# Nanobody design against a Lactobacillus MerR-type protein

The target is an HTH merR-type domain-containing protein from Lactobacillus, or possibly one domain of it. The site is helical, with acidic side chains beside a hydrophobic patch.

Target sequence: MYLKEFIQKENTTPDTVRHYIYLKLLNPGRKGKNYWFTENETDTFEAIKEFQGLGFSLQEIKDIKKLHDESCSTEKQRKQNLKLIKDKIAVINAKINKLKMQKKVLEEVGEILQIKSIIETRKK

Starting nanobody, numbered sequentially rather than by an antibody scheme: QLQLVESGGGLVQAGGSMRLSCAASRNGNLGSMGWHRQAPGKQRELVAKIGIDSINYADSVKGRFTISRDNTKNTVYLQMNSLKVEDTAVYYCAARDLLRFLTYWGQGTQVTVSS

The predicted pose of the binder on its target:
């Protein structure tokens, strides 16, 4: 399919697709002077979006793709992918702990405000 | 290689309901799972997709279809309500393997909605 159809199918923008091509994350073929997108480009584009939803940067995704392209199904690939996953889990755990602390502070403030409301209501 | 097994298709009258199931052969699939369909003479289209942080529906099925995932069974479900004749298609389960940049597909299950 041509670029226009690909953009519509993937619900994306021309700038996003061109950026991924510039980064060599997408490598569409050509039909004449125009890009030609196949199911391979659909799979790659969807994977990039899903990685980004998990908090991976475009550079990290590029590294994962390069490792896949060069070392598919090797122990090296499995070991390095495991490290990347563990590092992302550690980052997410730190964010969870920060959010828990924020929630606790807001709960404590809310409790104080509710107590003050009860006291004001009981004043004659 | 990840294998996907669909079940639950068949014949149903318009206005009826049907539930599709898709079981994945292994745990630890990193990526979305979902359903696509292909009606006779048409291109295969996304019906519903469930990822870690989002659920997406085709406009034509919004409000009628519900996708869900059983984390303990590696299984995704499609509840189809208020079925229309236009929903007649072969329904394919799909699962994305992010680390391999691949999508795995089931063999498909026929859903036929009669008026």
């Amino acid at each position: 399919m041509y670029l226009k159809e690909f953009i519509q199918k993937e619900n994306t923008t021309p700038d996003t697709v061109r950026h991924y091509i510039y980064l060599k994350l997408l490598n569409p073929g050509r039909k004449g002077k125009n890009y030609w997108f196949t199911e391979n480009e659909t799979d790659t584009f969807e994977a990039i979006k899903e990685f980004q939803g998990l908090g991976f940067s475009l550079q990290e995704i590029k590294d994962i793709k390069k490792l896949h392209d060069e070392s598919c199904s090797t122990e090296k690939q499995r070991k390095q992918n495991l490290k990347l996953i563990k590092d992302k889990i550690a980052v997410i755990n730190a964010k969870i702990n920060k959010l828990k602390m924020q929630k606790k502070v807001l709960e404590e403030v809310g409790e104080i405000l509710q107590i003050k409301s009860i006291i004001e209501t009981r004043k004659k | 290689q990840l294998q996907l097994v669909e079940s639950g298709g068949g014949l149903v009258q318009a206005g009826g309901s049907m539930r599709l199931s898709c079981a994945a052969s292994r745990n630890g699939n990193l990526g979305s799972m979902g359903w696509h369909r292909q009606a006779p003479g048409k291109q295969r289209e996304l019906v519903a997709k469930i990822g870690i942080d989002s659920i997406n529906y085709a406009d034509s099925v919004k409000g009628r279809f519900t996708i869900s995932r059983d984390n303990t069974k590696n299984t995704v479900y499609l509840q189809m309500n208020s079925l229309k004749v236009e929903d007649t298609a072969v329904y394919y389960c799909a699962a994305r393997d992010l680390l391999r940049f691949l999508t795995y597909w089931g063999q498909g299950t026929q859903v036929t909605v009669s008026s």

All structures and outcomes here are computational predictions, and none comes from an assay.

At the start, the binder's CDR3 loop sets Leu98, Leu99 and Phe101 around target Phe51. Binder Ser32, Lys49, Arg96 and Thr103 meet the target's acidic Asp43, Glu46 and Glu50. Each step makes substitutions in the baseline, the best binder so far.

## Step 1

Against the baseline, leucine 98 to tyrosine likely loses on binding. The leucine rests on target Ala47, Glu50 and Phe51, where a larger, hydroxyl-bearing ring may fit poorly. The variant has no reliable pose, so its contacts are unknown.

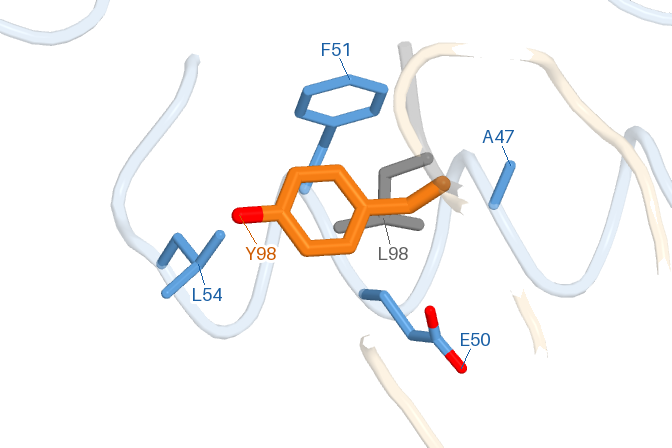
Leucine 98 to tyrosine, with the old side chain gray, the new one orange, and target Ala47, Glu50, Phe51 and Leu54 blue. These views use one predicted model apiece and draw its polar contacts as dashes; some don't hold up in repeat predictions, and the text doesn't count them.

## Step 2

Introducing leucine 98 to tyrosine and leucine 99 to glutamine sharply decreases predicted affinity. Binder Leu99 lies against target Phe51 and Asn81. The new placement is uncertain, but a polar amide beside Phe51 plausibly adds to the tyrosine's cost.

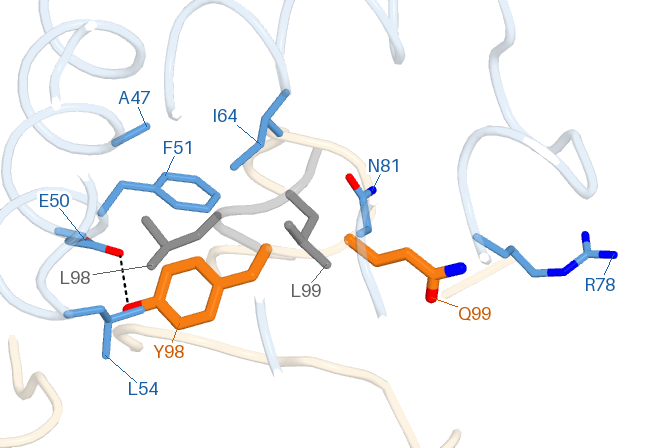
Leucine 98 to tyrosine and leucine 99 to glutamine, near target Ala47, Phe51 and Asn81.

## Step 3

According to the prediction, the variant with serine 32 to tryptophan and threonine 103 to lysine binds far worse than the baseline. The serine, in CDR1, hydrogen-bonds to target Glu50, and the threonine to target Asp43. An indole may crowd Glu50, though without a dependable pose neither substitution can be singled out.

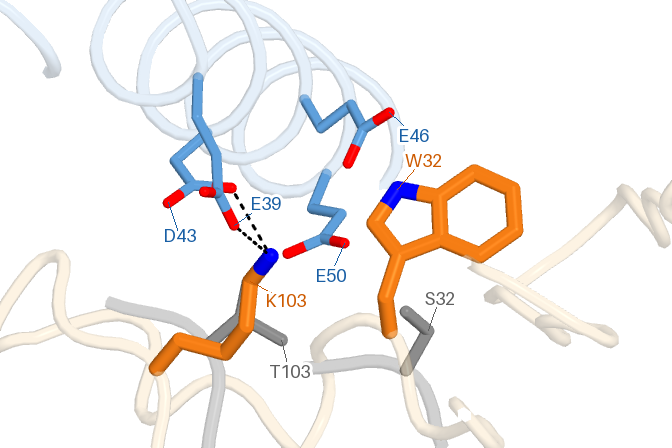
Serine 32 to tryptophan and threonine 103 to lysine, near target Asp43, Glu46 and Glu50.

## Step 4

Carrying serine 32 to aspartate and phenylalanine 101 to asparagine, the binder is predicted to bind far worse. The phenylalanine fills a target pocket formed by Thr44, Ala47, Phe51, Ile64, Lys65 and His68. The variant cannot be placed reliably; asparagine probably underfills that pocket, while aspartate may repel target Glu50.

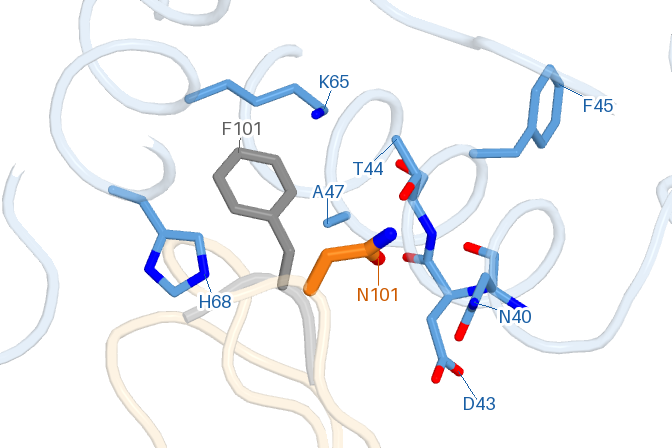
Phenylalanine 101 to asparagine, laid onto the earlier pose near target Thr44, Ala47, Lys65 and His68.

## Step 5

One would expect the variant with leucine 98 to lysine and phenylalanine 101 to tyrosine to bind much more weakly. Both original side chains touch target Ala47 and Phe51. No clear binding mode emerges, perhaps because a charge and a hydroxyl are costly to bury there.

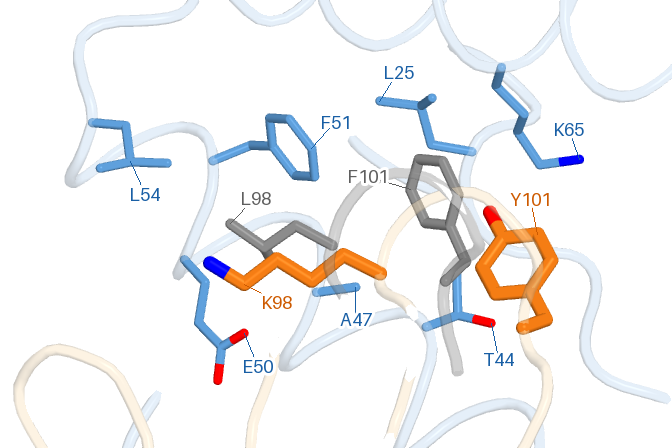
Leucine 98 to lysine and phenylalanine 101 to tyrosine, near target Ala47, Glu50 and Phe51.

## Step 6

With phenylalanine 101 to tyrosine alone, the binder is likely looser than the baseline. The only addition is a hydroxyl, which suggests that the pocket by target Phe51 and Ile64 lacks room or a hydrogen-bond partner at the ring's tip. The pose is too uncertain to say which.

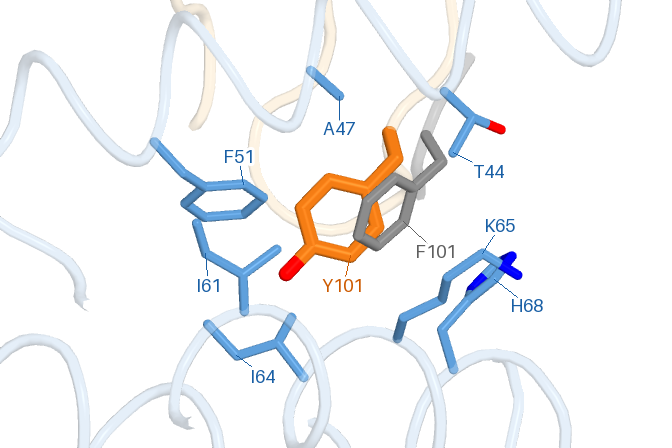
Phenylalanine 101 to tyrosine, laid onto the earlier pose near target Phe51, Ile61 and Ile64.

## Step 7

Against the baseline, phenylalanine 101 to tyrosine with threonine 103 to tyrosine likely loses heavily. The new contacts are unresolved. The loss exceeds that of step 6, so replacing the threonine's hydrogen bond to target Asp43 with a bulky ring may carry its own cost.

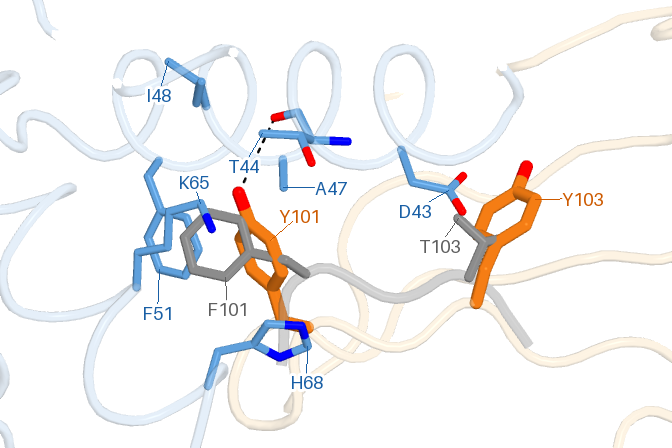
Phenylalanine 101 to tyrosine and threonine 103 to tyrosine, near target Asp43, Ala47 and Phe51.

## Step 8

Introducing leucine 99 to methionine increases predicted affinity. Methionine keeps the leucine's partners, target Phe51 and Asn81, while binder Arg100 loses a backbone hydrogen bond to target His68. These contacts do not explain the gain, though a flexible, unbranched chain may fit more closely. Met99 joins the baseline.

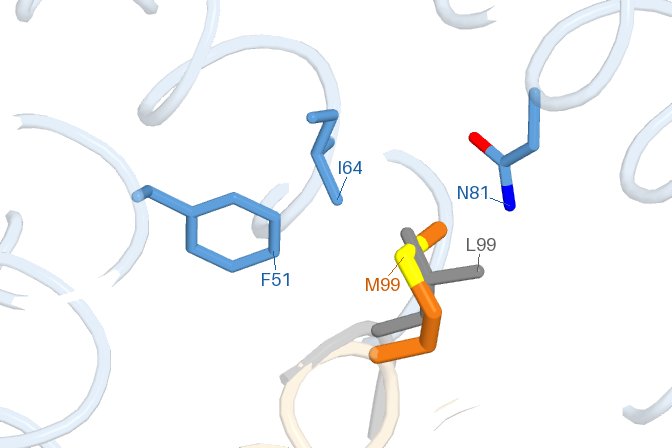
Leucine 99 to methionine, near target Phe51, Ile64 and Asn81.

## Step 9

According to the prediction, phenylalanine 101 to arginine with leucine 102 to serine makes binding far worse. The leucine only grazes target Asp43, whereas the phenylalanine occupies the pocket. Burying arginine's charge is the likelier problem, but no trustworthy pose confirms it.

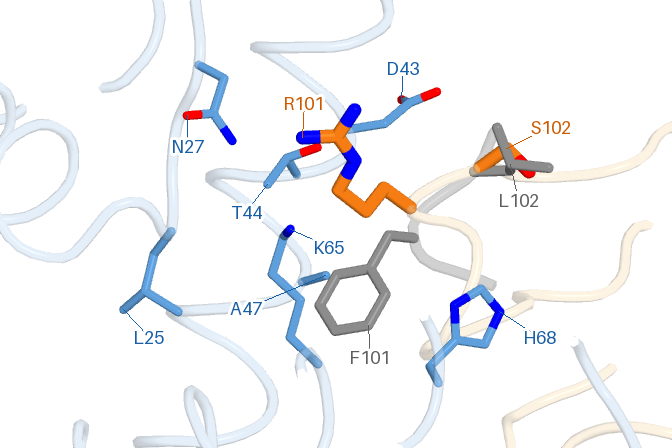
Phenylalanine 101 to arginine and leucine 102 to serine, near target Asp43, Thr44 and Lys65.

## Step 10

Carrying arginine 96 to methionine and threonine 103 to lysine, the binder is predicted to bind better. Methionine gives up the arginine's salt bridges to target Asp43 and Glu50, and lies along Asp43, Glu46, Ala47 and Glu50. Where threonine only hydrogen-bonds to target Asp43, lysine packs against it, makes a backbone hydrogen bond to it, and forms salt bridges with both Asp43 and Glu46.

Elsewhere, binder Lys49 loses its bridge to target Glu46, and binder Phe101 gains contact with target Ile61. Relocating the positive charge may satisfy the acidic patch while freeing position 96 for packing. Credit belongs to the pair, and both carry forward.

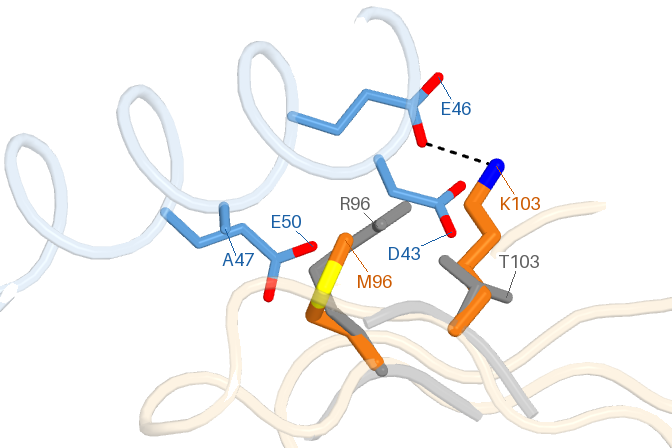
Arginine 96 to methionine and threonine 103 to lysine, near target Asp43, Glu46, Ala47 and Glu50.

## Step 11

One would expect leucine 98 to tryptophan with lysine 103 to arginine to weaken binding greatly. Tryptophan keeps the leucine's contacts and adds target Leu54, while arginine repeats the lysine's interactions with target Asp43 and Glu46. The contacts leave the loss unexplained; the larger side chains may introduce strain.

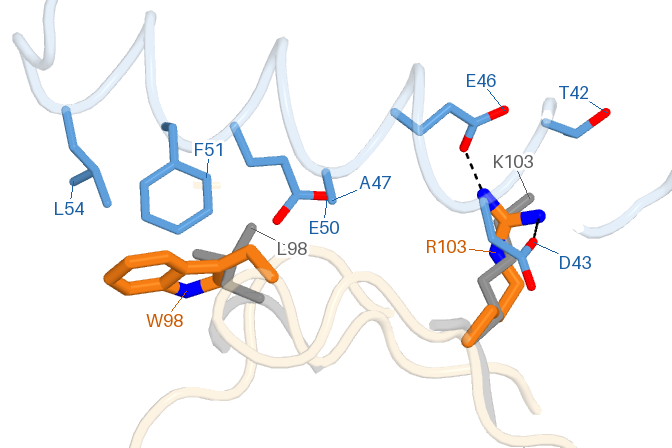
Leucine 98 to tryptophan and lysine 103 to arginine, near target Asp43, Glu46, Phe51 and Leu54.

## Step 12

With arginine 100 to threonine and phenylalanine 101 to tyrosine, the binder is likely much looser. The arginine only brushes target His68, while the phenylalanine's neighbours include target Ile48, Ile61 and Ile64. The variant's position is unclear. A hydroxyl probably suits these isoleucines poorly, and threonine may contribute too.

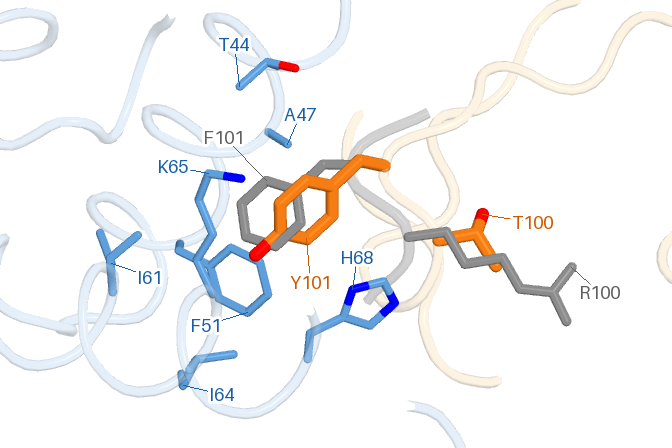
Arginine 100 to threonine and phenylalanine 101 to tyrosine, near target Ile61, Ile64 and His68.

## Step 13

Against the baseline, methionine 96 to tryptophan with phenylalanine 101 to aspartate likely loses by a wide margin. No credible pose results. Tryptophan may be too bulky for the methionine's place beside target Ala47, and aspartate would bring a charge into the largely nonpolar pocket.

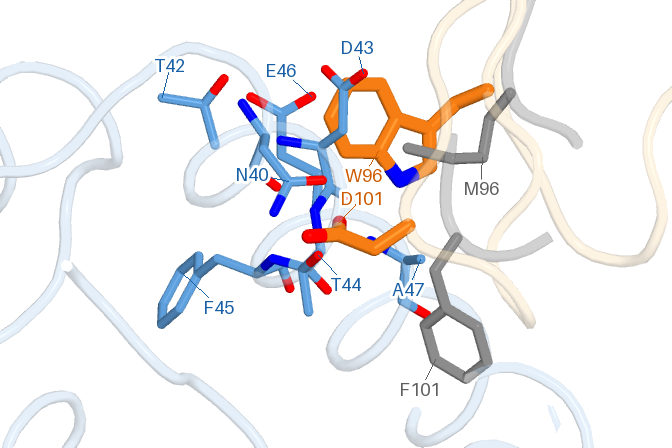
Methionine 96 to tryptophan and phenylalanine 101 to aspartate, laid onto the earlier pose near target Asp43, Thr44 and Ala47.

## Step 14

Introducing serine 32 to threonine and phenylalanine 101 to tyrosine greatly decreases predicted affinity and leaves the pose in doubt. The tyrosine is already unfavorable alone in step 6. Threonine retains a hydroxyl, but its extra methyl might disturb the hydrogen bonds to target Glu50.

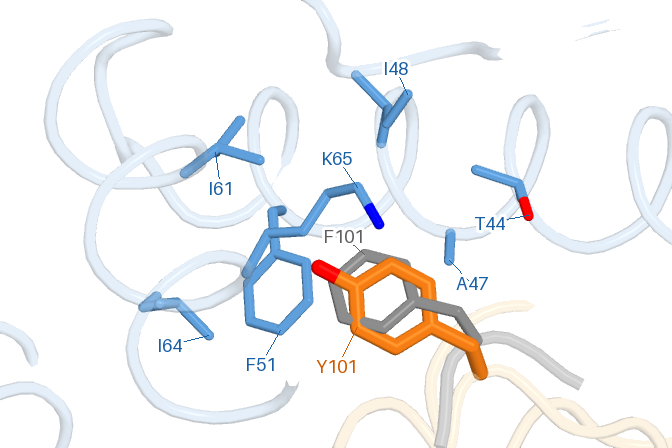
Phenylalanine 101 to tyrosine, near target Ile48, Phe51, Ile61 and Ile64.

## Step 15

According to the prediction, the glycine 28 to valine variant binds about as well as the baseline. Neither residue makes a lasting target contact from this CDR1 position, which probably explains the tie. The baseline keeps glycine.

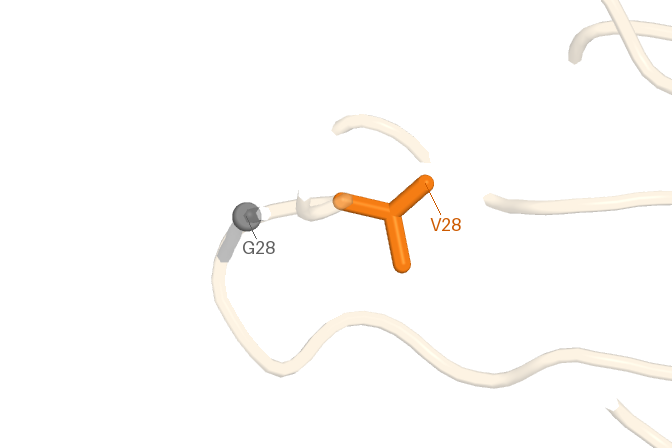
Glycine 28 to valine, with no target residue close enough to draw.

## Step 16

Carrying leucine 98 to glycine and phenylalanine 101 to arginine, the binder is predicted to bind far worse. Its placement is unreliable, plausibly because two hydrophobic contacts with target Phe51 are compromised together: one side chain disappears and the other becomes charged.

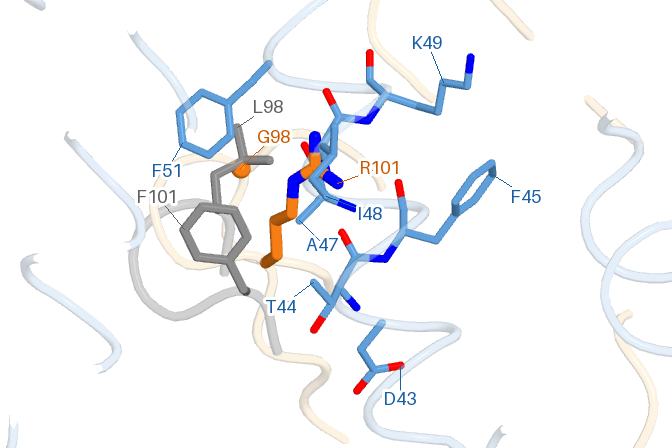
Leucine 98 to glycine and phenylalanine 101 to arginine, laid onto the earlier pose near target Ala47, Ile48 and Phe51.

## Step 17

One would expect the variant with leucine 98 to isoleucine and leucine 102 to methionine to bind more tightly. Isoleucine stays on target Glu50 and Phe51 but leaves Ala47. Methionine, like the leucine it replaces, hardly reaches target Asp43. The contacts show no clear cause, though a subtle change in fit or loop shape is possible. Both substitutions enter the baseline.

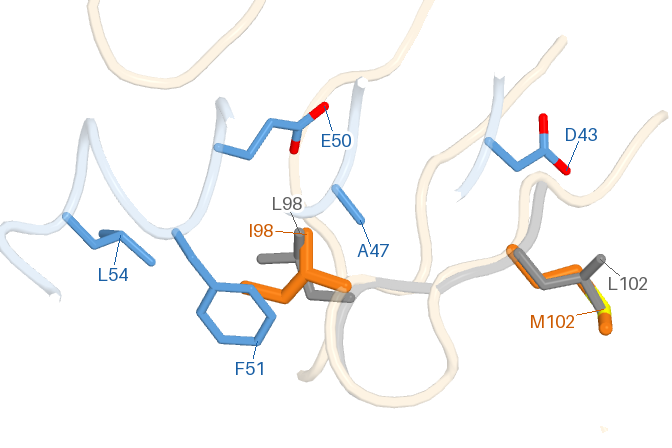
Leucine 98 to isoleucine and leucine 102 to methionine, near target Asp43, Glu50 and Phe51.

## Step 18

With isoleucine 52 to phenylalanine and methionine 96 to phenylalanine, the binder is likely much looser. In CDR2, Phe52 keeps target Leu54 and adds Gly53, while binder Phe96 keeps target Ala47 and Glu50 but loses Asp43 and Glu46. The pose shifts: binder Ile98 gains target Leu54, binder Met99 leaves target Phe51 and Asn81, and binder Phe101 leaves target Thr44. One or both rings may push CDR3 out of place.

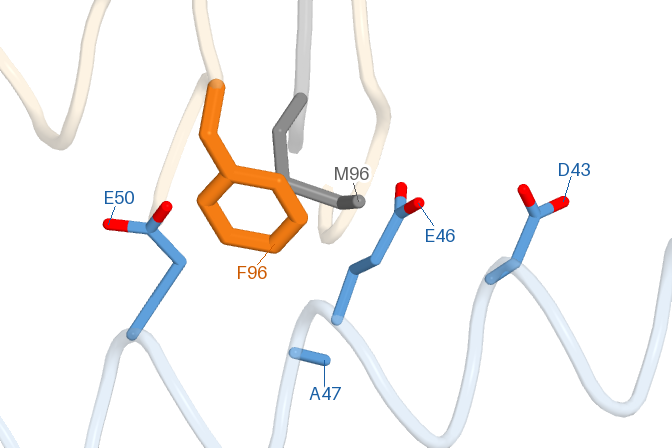
Methionine 96 to phenylalanine, near target Asp43, Glu46, Ala47 and Glu50.

## Step 19

Against the baseline, serine 32 to lysine with phenylalanine 101 to methionine likely loses heavily. Lysine touches target Glu50 without the serine's hydrogen bonds. Methionine stays in the pocket but misses target Ile61, Ile64 and His68, suggesting incomplete filling. Binder Met96 and Met99 also shed contacts. Binder Lys49 regains its salt bridge to target Glu46 and binder Arg100 settles against target His68, apparently without making up the difference.

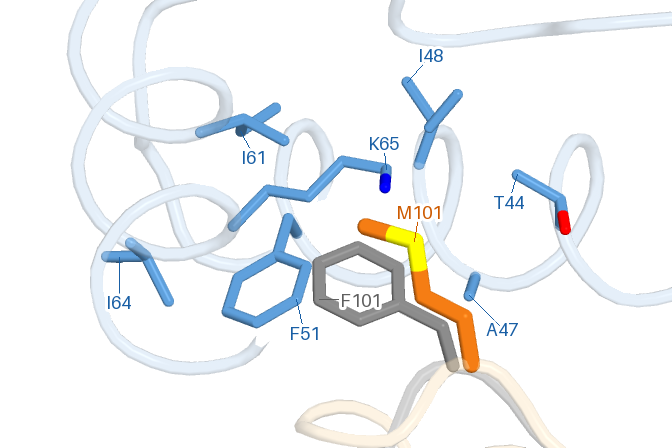
Phenylalanine 101 to methionine, near target Phe51, Ile61, Ile64 and Lys65.

## The resulting design

The best design comes from step 17 and is predicted to bind far better than the start, with a confidently modelled interface. It carries arginine 96 to methionine, leucine 98 to isoleucine, leucine 99 to methionine, leucine 102 to methionine and threonine 103 to lysine.

Final sequence: QLQLVESGGGLVQAGGSMRLSCAASRNGNLGSMGWHRQAPGKQRELVAKIGIDSINYADSVKGRFTISRDNTKNTVYLQMNSLKVEDTAVYYCAAMDIMRFMKYWGQGTQVTVSS

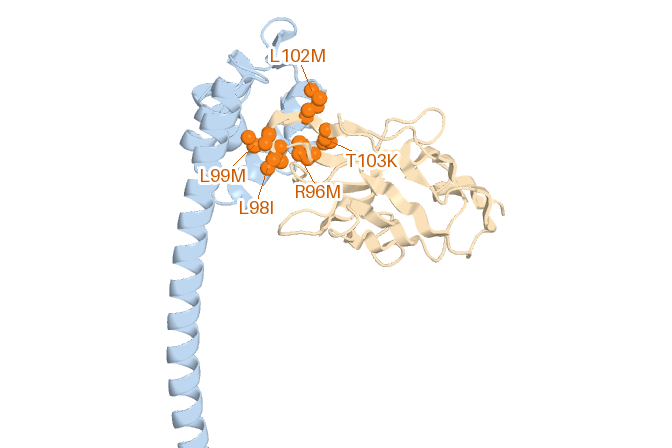
The final complex, with the target pale blue, the binder pale orange and side chains that differ from the start as orange spheres.

## What this target wants

The predictions favor a hydrophobic CDR3 gathered around target Phe51. Binder Phe101 appears to anchor it, since every variant replacing that residue fares worse, although only tyrosine is tested alone. Methionine is favored at 99, and a medium aliphatic side chain at 98. Binder Ile52 adds contact with target Leu54.

Along the acidic stretch, the favored arrangement pairs the binder's flexible Met96 with Lys103, which bridges target Asp43 and Glu46. The small hydroxyl side chain of binder Ser32 meets target Glu50, and binder framework Arg44 forms a salt bridge with target Glu39.

The predictions argue against aromatic bulk at binder positions 96 and 98, polar or charged side chains at 98, 99 and 101, and replacing Ser32. Much of that evidence comes from paired substitutions, so the firmest warnings are against tyrosine at 98 or 101.